Side-chain changes in a nanobody designed against a Tetrabaena socialis DM2 domain-containing protein

The target was a DM2 domain-containing protein from Tetrabaena socialis, with the sequence: MRRSIWEQDTQCAISDQLADFLHISRGTRISRVAVTRLINEYIKARNLRDPQDRYKILPDKGLADLFGATTGVTFFNYQKFLTAHFLSRPTIFQSRTVDR

The starting nanobody, numbered sequentially along its chain, was: EVQLVESGGGLVQAGGSLRLSCAASGFTSNIWGTTWYRQAPGKEREWVAAIYLSGVTLYADSVKGRFTISRDNSKNTVYLQMNSLKPEDTAVYYCNVLQLRPGEPPADYWGQGTQVTVSS

The predicted pose of the binder on its target:
């Protein structure tokens, strides 16, 4: 299967809460695209979509704690609840040894 | 019954390679992620790498570019290819599997570990 460019997206610092939710080490950097893929798979694996409204997400406890919301979560809006978990990145100067 | 068996550890000289395996049995197709951890004597357990159902892979900075995590779904096995090994990679390596099921809390499972020793 062809891999998408999403795996090459900019890695971001993330909150401890998001790292714990993803079951990875705190301080690990990850792209928003990768996190979105992981959250979508979590939602599918936990069967968290409303059977009568396919756009509505019914968060379990872990996902609700992550979002800070238990109601009003949809496929169209859930990513905005993740924004606080992507920490602002400072401007980064590359070292004198680039890509080596 | 759910079981994880690590294998592939051993003694290797610095600069060498090893391939660890984490074979899972008793699982359904709802494994969300498989993670390798390691623990050296006198140190806290350290996260090494993860692979998720979606194909996303993540690595600790200390191993990025040297280690590769991969999955063979036909064998229900996750591999950790370890190249350019250093003495500081010496540790017991554990695999952990996170299983997600509808209507139940997430469950994780640990193997018993495999020893990797890198001589200088």
């Amino acid at each position: 299967m062809r891999r998408s460019i999403w795996e090459q997206d900019t890695q971001c610092a993330i909150s401890d809460q998001l790292a714990d939710f993803l079951h990875i080490s705190r301080g690990t950097r990850i792209s928003r695209v990768a996190v979105t893929r992981l959250i979508n798979e979590y939602i599918k694996a936990r069967n968290l979509r409303d059977p009568q409204d396919r756009y509505k997400i019914l968060p379990d406890k872990g996902l609700a704690d992550l979002f800070g919301a238990t109601t009003g979560v949809t496929f169209f809006n859930y990513q905005k609840f993740l924004t606080a978990h992507f920490l602002s990145r400072p401007t980064i100067f590359q070292s004198r040894t680039v890509d080596r | 019954e759910v079981q994880l068996v690590e294998s592939g550890g051993g003694l290797v000289q610095a600069g060498g390679s090893l391939r660890l395996s984490c074979a899972a049995s008793g699982f359904t197709s709802n494994i969300w992620g498989t993670t390798w951890y390691r623990q050296a004597p006198g140190k806290e357990r350290e996260w090494v790498a993860a692979i998720y159902l979606s194909g996303v892979t993540l690595y600790a900075d200390s191993v990025k570019g040297r280690f590769t995590i991969s999955r063979d779904n036909s064998k229900n096995t996750v591999y950790l290819q370890m190249n350019s090994l250093k003495p500081e990679d010496t540790a017991v390596y554990y695999c952990n599997v996170l299983q997600l099921r509808p209507g139940e809390p997430p469950a994780d499972y640990w193997g018993q570990g495999t020893q990797v020793t890198v001589s200088s």

Every structure and binding outcome described here was computed, and none was measured.

The first round applied Trp32Phe/Leu58Pro/Gly103Thr to the starting nanobody, and predicted binding was greatly reduced. Trp32, in CDR1, had packed against the target's helical residues Leu22, Leu38, Glu41 and Tyr42. Leu58, in CDR2, had rested on Ile24 and Ile30 in the target's loops, while Gly103, in CDR3, had only grazed target Arg46. The variant could not be placed on the target with confidence. A smaller ring at position 32 and a backbone-constraining proline at 58 could each have disturbed hydrophobic packing, but their effects were not separable. The starting design remained the current lead.

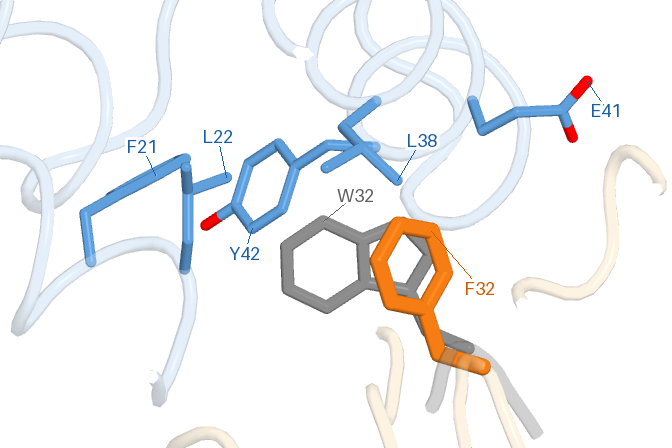
Trp32Phe near target Leu22, Leu38, Glu41 and Tyr42, with the old side chain gray, the new one orange and target residues blue. Throughout, dashed lines are the polar contacts of just the one model drawn; the discussion ignores those that don't recur across predictions.

Round two introduced Trp32His/Arg101Gln, which was predicted to impair binding severely. No reliable binding mode emerged. Arg101, in CDR3, had hydrogen-bonded to target Arg46 through its backbone, which glutamine could in principle also do. Suspicion therefore fell more on the small, polar histidine, which would cover less of the target's Leu22 and Leu38 than tryptophan had. Neither swap was kept.

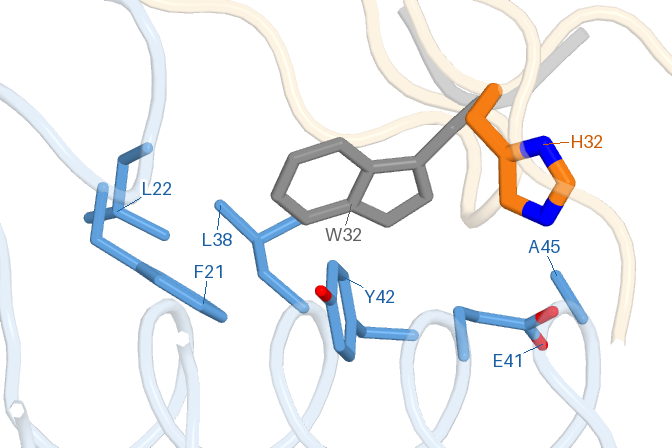
Trp32His overlaid on the earlier pose, with target Leu22, Leu38, Glu41 and Tyr42.

With Ser54Trp/Asn96Leu/Pro106Asp in round three, predicted affinity fell sharply. Ser54, in CDR2, had lain against target Glu41. In CDR3, Asn96 had made no consistent contact, and Pro106 had brushed the target's Tyr42 and Arg46. Tryptophan may have been too bulky so close to the target helix, although the variant gave no trustworthy complex in which to check this, and it was set aside.

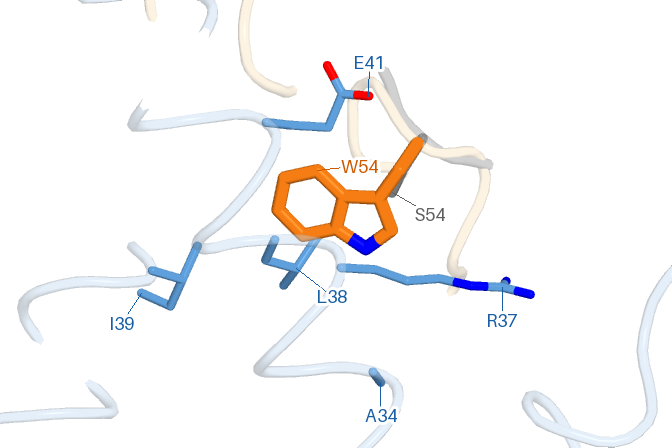
Ser54Trp overlaid on the earlier pose, with target Arg37, Leu38 and Glu41.

Round four tested Val56Glu/Pro102His, and the modelled interface deteriorated badly, leaving the nanobody's position uncertain. Val56, in CDR2, had packed on the target's Ala34, Arg37 and Leu38, and Pro102, in CDR3, on its Arg46 and Asn47. Although glutamate might pair with Arg37, it would also bring a charge against two nonpolar side chains. Losing the proline could separately have loosened CDR3. The current lead was unchanged.

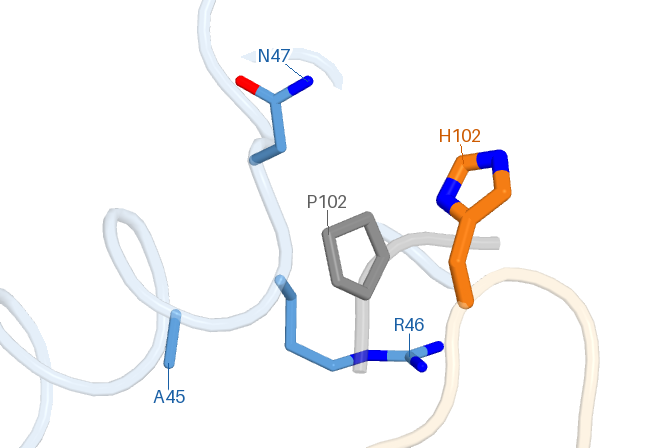
Pro102His overlaid on the earlier pose, with target Ala45, Arg46 and Asn47.

The single swap of round five, Leu100Pro, underperformed in silico by a wide margin. This CDR3 leucine had lain across the target's Tyr42, Ala45 and Arg46, and its replacement was enough to abolish a dependable pose. Proline has a shorter reach, lacks a backbone NH and restricts loop geometry, so lost packing and a distorted loop were both plausible causes. Leucine was retained.

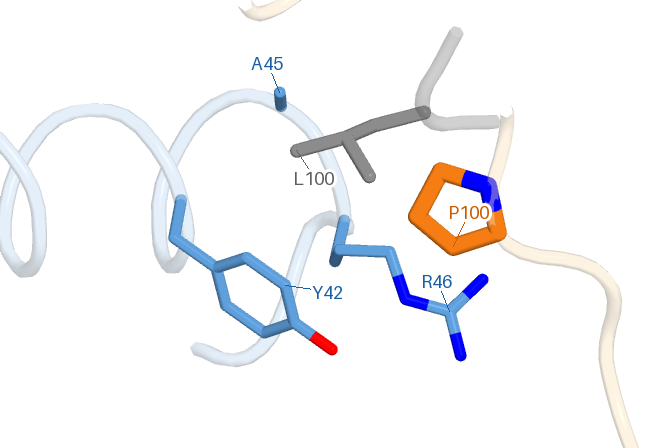
Leu100Pro overlaid on the earlier pose, with target Tyr42, Ala45 and Arg46.

Round six combined Leu53Lys/Glu104Arg, and predicted affinity rose sharply. The direct contacts explained little of this. Lys53, in CDR2, only skimmed target Glu41, as the leucine had, and Arg104, in CDR3, kept the backbone hydrogen bond to target Arg46 that the glutamate had made. Elsewhere, the nanobody's Tyr52 gained packing on target Ile24. A positive charge near Glu41 may have helped, but neither swap was tested alone. This variant became the current lead.

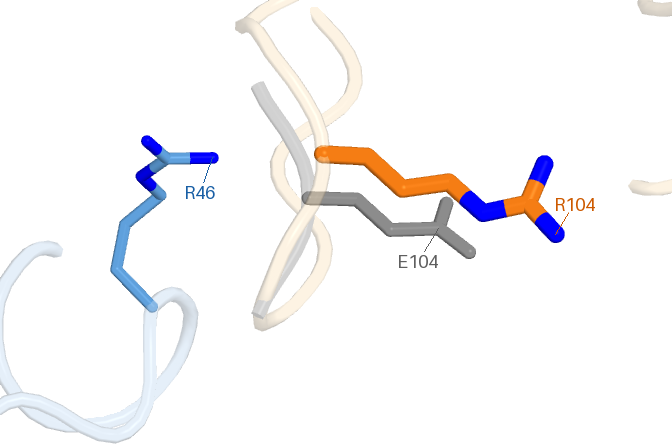
Glu104Arg beside target Arg46.

In round seven, Trp32Thr/Tyr52Phe/Leu58Met was predicted to impair binding heavily. In the current lead, Trp32 supplemented its packing with a hydrogen bond to the backbone of target Leu38. Tyr52, in CDR2, bonded to the backbone of target Leu22 and packed on Ile24 and Leu38, while Leu58 lay on Ile24 and Ile30. The swaps removed the tryptophan ring and the tyrosine hydroxyl and put a more flexible chain at 58. Together these probably weakened the anchoring, since no convincing complex formed, and all were discarded.

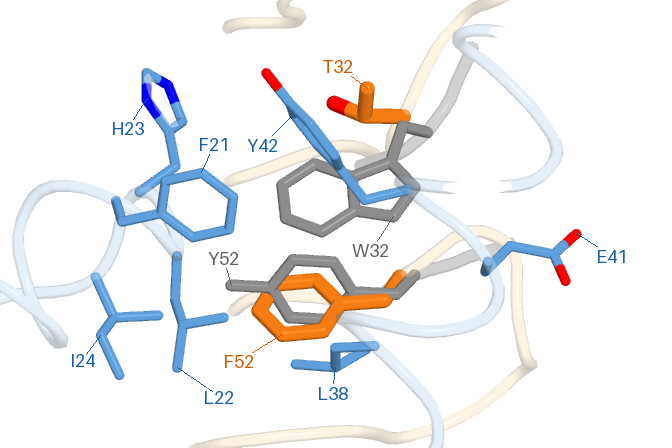
Trp32Thr and Tyr52Phe overlaid on the earlier pose, with target Leu22, Ile24, Leu38 and Tyr42.

Trp32Met/Asn96Phe/Pro105Thr followed in round eight, and predicted binding was much reduced, with no well-defined pose. Methionine is hydrophobic but lacks the broad, flat face of tryptophan and its ring NH. Asn96 hydrogen-bonded to target His23 in the current lead, a role that a phenylalanine side chain could not fill. Pro105, in CDR3, had met target Arg46 only lightly, though it may have stiffened the loop. Any of these could have contributed, and none was carried forward.

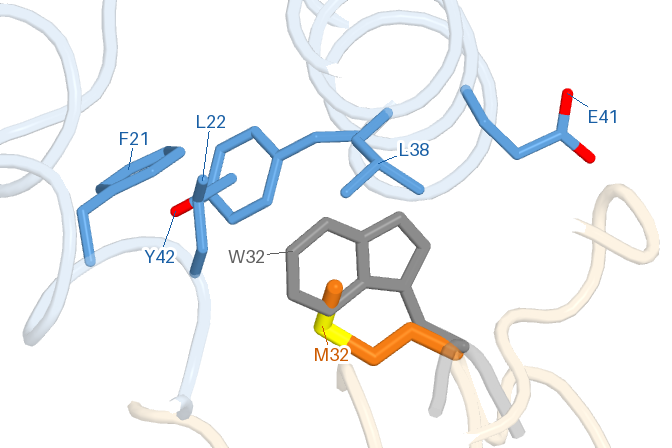
Trp32Met overlaid on the earlier pose, with target Leu22, Leu38, Glu41 and Tyr42.

Round nine made the single swap Pro106Glu, and the modelled interface improved. The proline had packed on target Arg46, whereas the glutamate hydrogen-bonded to target His23. A carboxylate is a good acceptor for a histidine NH, and the new bond apparently outweighed the loss of both the proline's packing and the contact between nanobody Tyr52 and target Ile24. The shorter aspartate in round three had come with other swaps, so it offered no clean comparison. Glu106 joined the current lead.

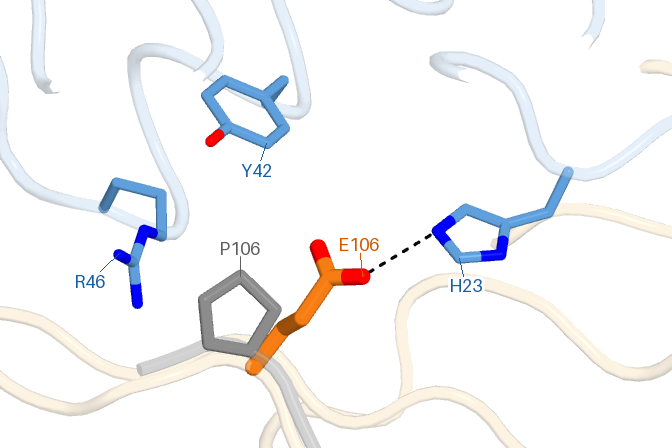
Pro106Glu with target His23, Tyr42 and Arg46.

When Ser54Arg was made alone in round ten, predicted affinity fell steeply. The serine had sat just within reach of the target's Arg37, Leu38 and Glu41. Arginine might have been expected to pair with Glu41, yet the variant found no credible placement. Its long side chain probably crowded the helix, and its charge may have been repelled by Arg37. The swap was dropped.

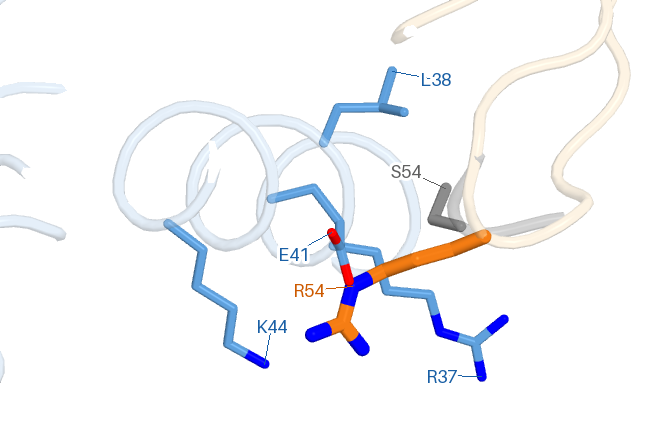
Ser54Arg overlaid on the earlier pose, with target Arg37, Leu38, Glu41 and Lys44.

Round eleven paired Trp32Tyr/Ser54Arg, which fell far short of the current lead in silico. Tyrosine offered a smaller aromatic surface to the target's Leu22, Leu38, Glu41 and Tyr42, and the binding mode was again unresolved. Because Ser54Arg had done this unaided, the result showed only that tyrosine did not rescue it. Both swaps were rejected.

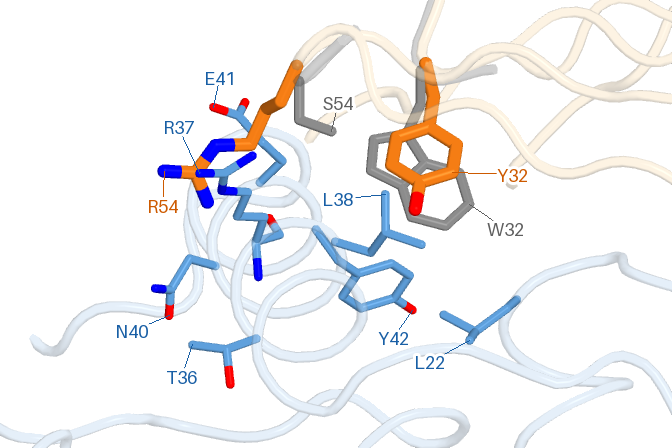
Trp32Tyr and Ser54Arg overlaid on the earlier pose, with target Leu22, Arg37, Leu38, Glu41 and Tyr42.

Gly33Ala/Ser54Ala/Asp108His was introduced in round twelve, and predicted binding was improved. Ala54 packed on the target's Arg37 and Glu41, which the serine had only brushed, suggesting that a methyl group suited the nonpolar stems of those side chains. In CDR3, His108 packed on target His23, where the aspartate had made no lasting contact. Ala33, in CDR1, made no steady contact, like the glycine before it, so any benefit was presumably indirect. The gain could not be assigned to one swap, and all three entered the current lead.

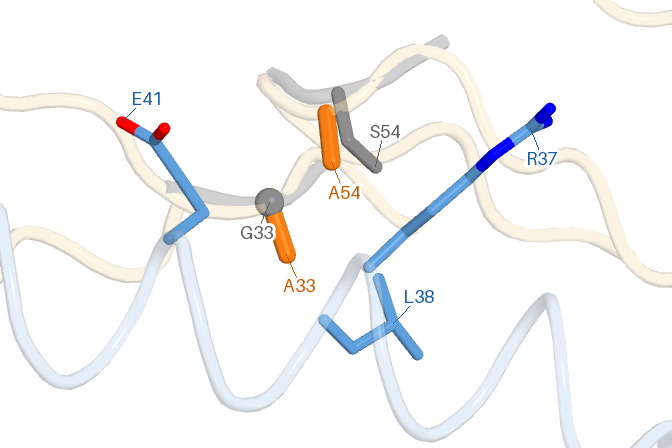
Ser54Ala and Gly33Ala with target Arg37, Leu38 and Glu41.

Round thirteen brought Trp32His/Tyr52Ile/Val56Trp, and the modelled interface deteriorated drastically. All three original residues had packed on target Leu38. Histidine reduced the cover at 32, isoleucine could not reproduce the tyrosine's hydrogen bond to the backbone of target Leu22, and tryptophan added bulk where valine had fitted against target Ala34 and Arg37. The shared packing was probably disrupted, though the pose was too uncertain to show how. The current lead stood.

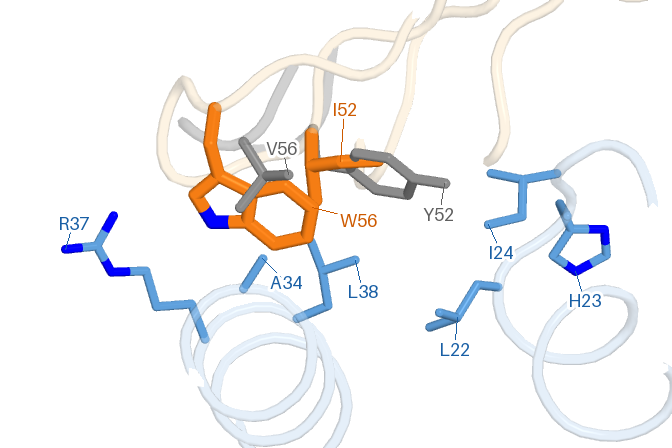
Val56Trp and Tyr52Ile overlaid on the earlier pose, with target Leu22, Ala34, Arg37 and Leu38.

Trp32Arg, alone in round fourteen, was predicted to impair binding profoundly. Without the tryptophan's packing on target Leu22, Leu38, Glu41 and Tyr42, the nanobody had no reliable position. A possible charge pair with Glu41 evidently could not replace a large ring on this mostly hydrophobic patch. The result isolated position 32 and agreed with the earlier combinations that had altered it. Tryptophan stayed.

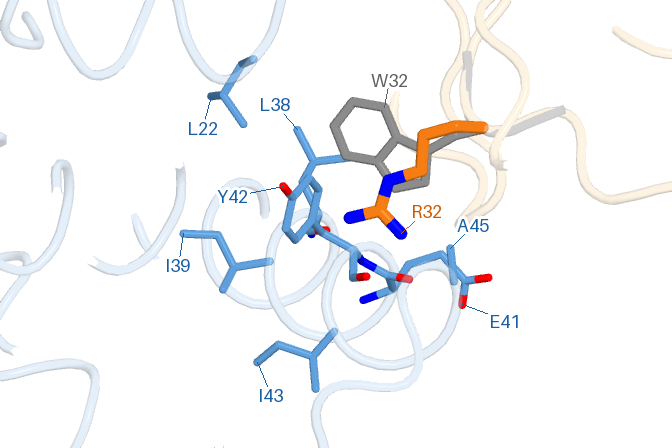
Trp32Arg overlaid on the earlier pose, with target Leu22, Leu38, Glu41 and Tyr42.

In round fifteen, Ala54Leu underperformed the current lead in silico. Leucine still packed on target Glu41, but the alanine's packing on Arg37 gave way to a backbone hydrogen bond with that residue, and the nanobody's Val56 lost contact with target Ala34. The larger side chain seemed to have shifted CDR2. Together with the arginine and tryptophan variants, this suggested limited room at position 54, and alanine was kept.

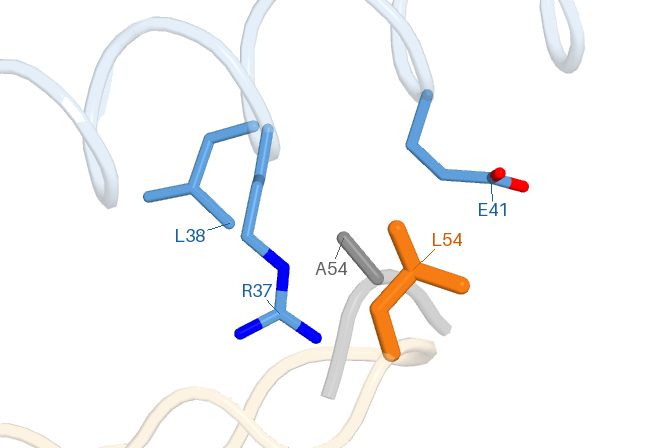
Ala54Leu with target Arg37, Leu38 and Glu41.

Round sixteen examined Tyr52Phe/Leu58Gly/Pro105Gly, and predicted binding was strongly reduced. Phe52 packed on the target's Ile24 and Leu38 but, lacking a hydroxyl, lost the bond to the Leu22 backbone. Gly58 gave up the leucine's packing on target Ile24 and Ile30, while Gly105 grazed target Arg46 much as the proline had. The nanobody's Val56 and Pro102 also lost their packing on target Arg37 and Arg46, respectively. The CDR2 losses were the most evident explanation, although a more flexible CDR3 may have contributed. These swaps were not adopted.

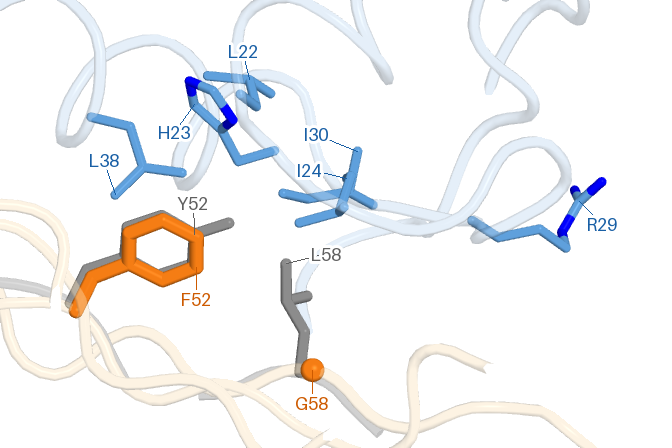
Tyr52Phe and Leu58Gly with target Leu22, Ile24, Ile30 and Leu38.

The best design overall was the one from round twelve, carrying Gly33Ala/Leu53Lys/Ser54Ala/Glu104Arg/Pro106Glu/Asp108His. It far outperformed the starting nanobody in silico and had a confidently predicted interface, in which Lys53 formed a salt bridge with target Glu41. Its sequence was: EVQLVESGGGLVQAGGSLRLSCAASGFTSNIWATTWYRQAPGKEREWVAAIYKAGVTLYADSVKGRFTISRDNSKNTVYLQMNSLKPEDTAVYYCNVLQLRPGRPEAHYWGQGTQVTVSS

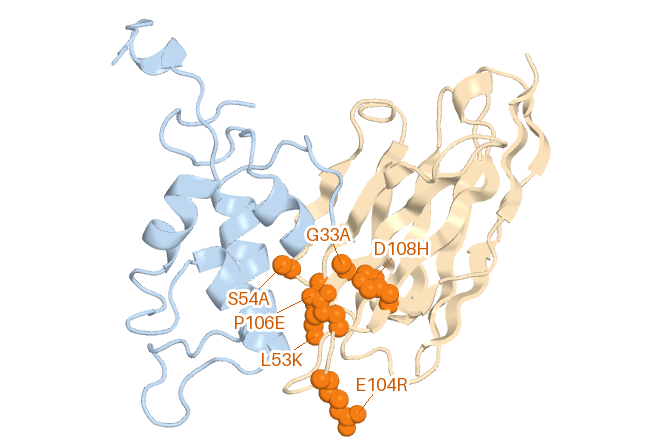
The whole final complex, with the target pale blue, the nanobody pale orange and the side chains that differ from the start as orange spheres.

Taken together, the predictions favored preserving the nanobody's hydrophobic contacts. Trp32 supplied a large aromatic ring to the target's Leu22, Leu38 and Tyr42, and Leu100 an aliphatic chain to its Tyr42, Ala45 and Arg46, and single swaps supported the importance of both. Evidence from combined swaps favored a hydroxyl-bearing ring at 52 for the target's Leu22 backbone, a compact hydrophobic residue at 56 for Ala34 and Leu38, and leucine at 58 for Ile24 and Ile30. The framework's Trp47 on target Ile24, Ser25 and Thr28, and CDR3's Leu98 on target His23, also contributed packing but were never varied.

Around these contacts, the predictions favored a small residue at 54, lysine at 53 near target Glu41, and glutamate at 106 and histidine at 108 beside target His23, although only the glutamate's benefit was isolated. CDR3 engaged target Arg46 through the backbones of Arg101 and Arg104 and the ring of Pro102. The changes to avoid, on this computed evidence, were replacing Trp32, enlarging residue 54, putting proline at 100 and, less certainly, adding charge or bulk at 56 or stripping away the Tyr52 hydroxyl and the Leu58 side chain.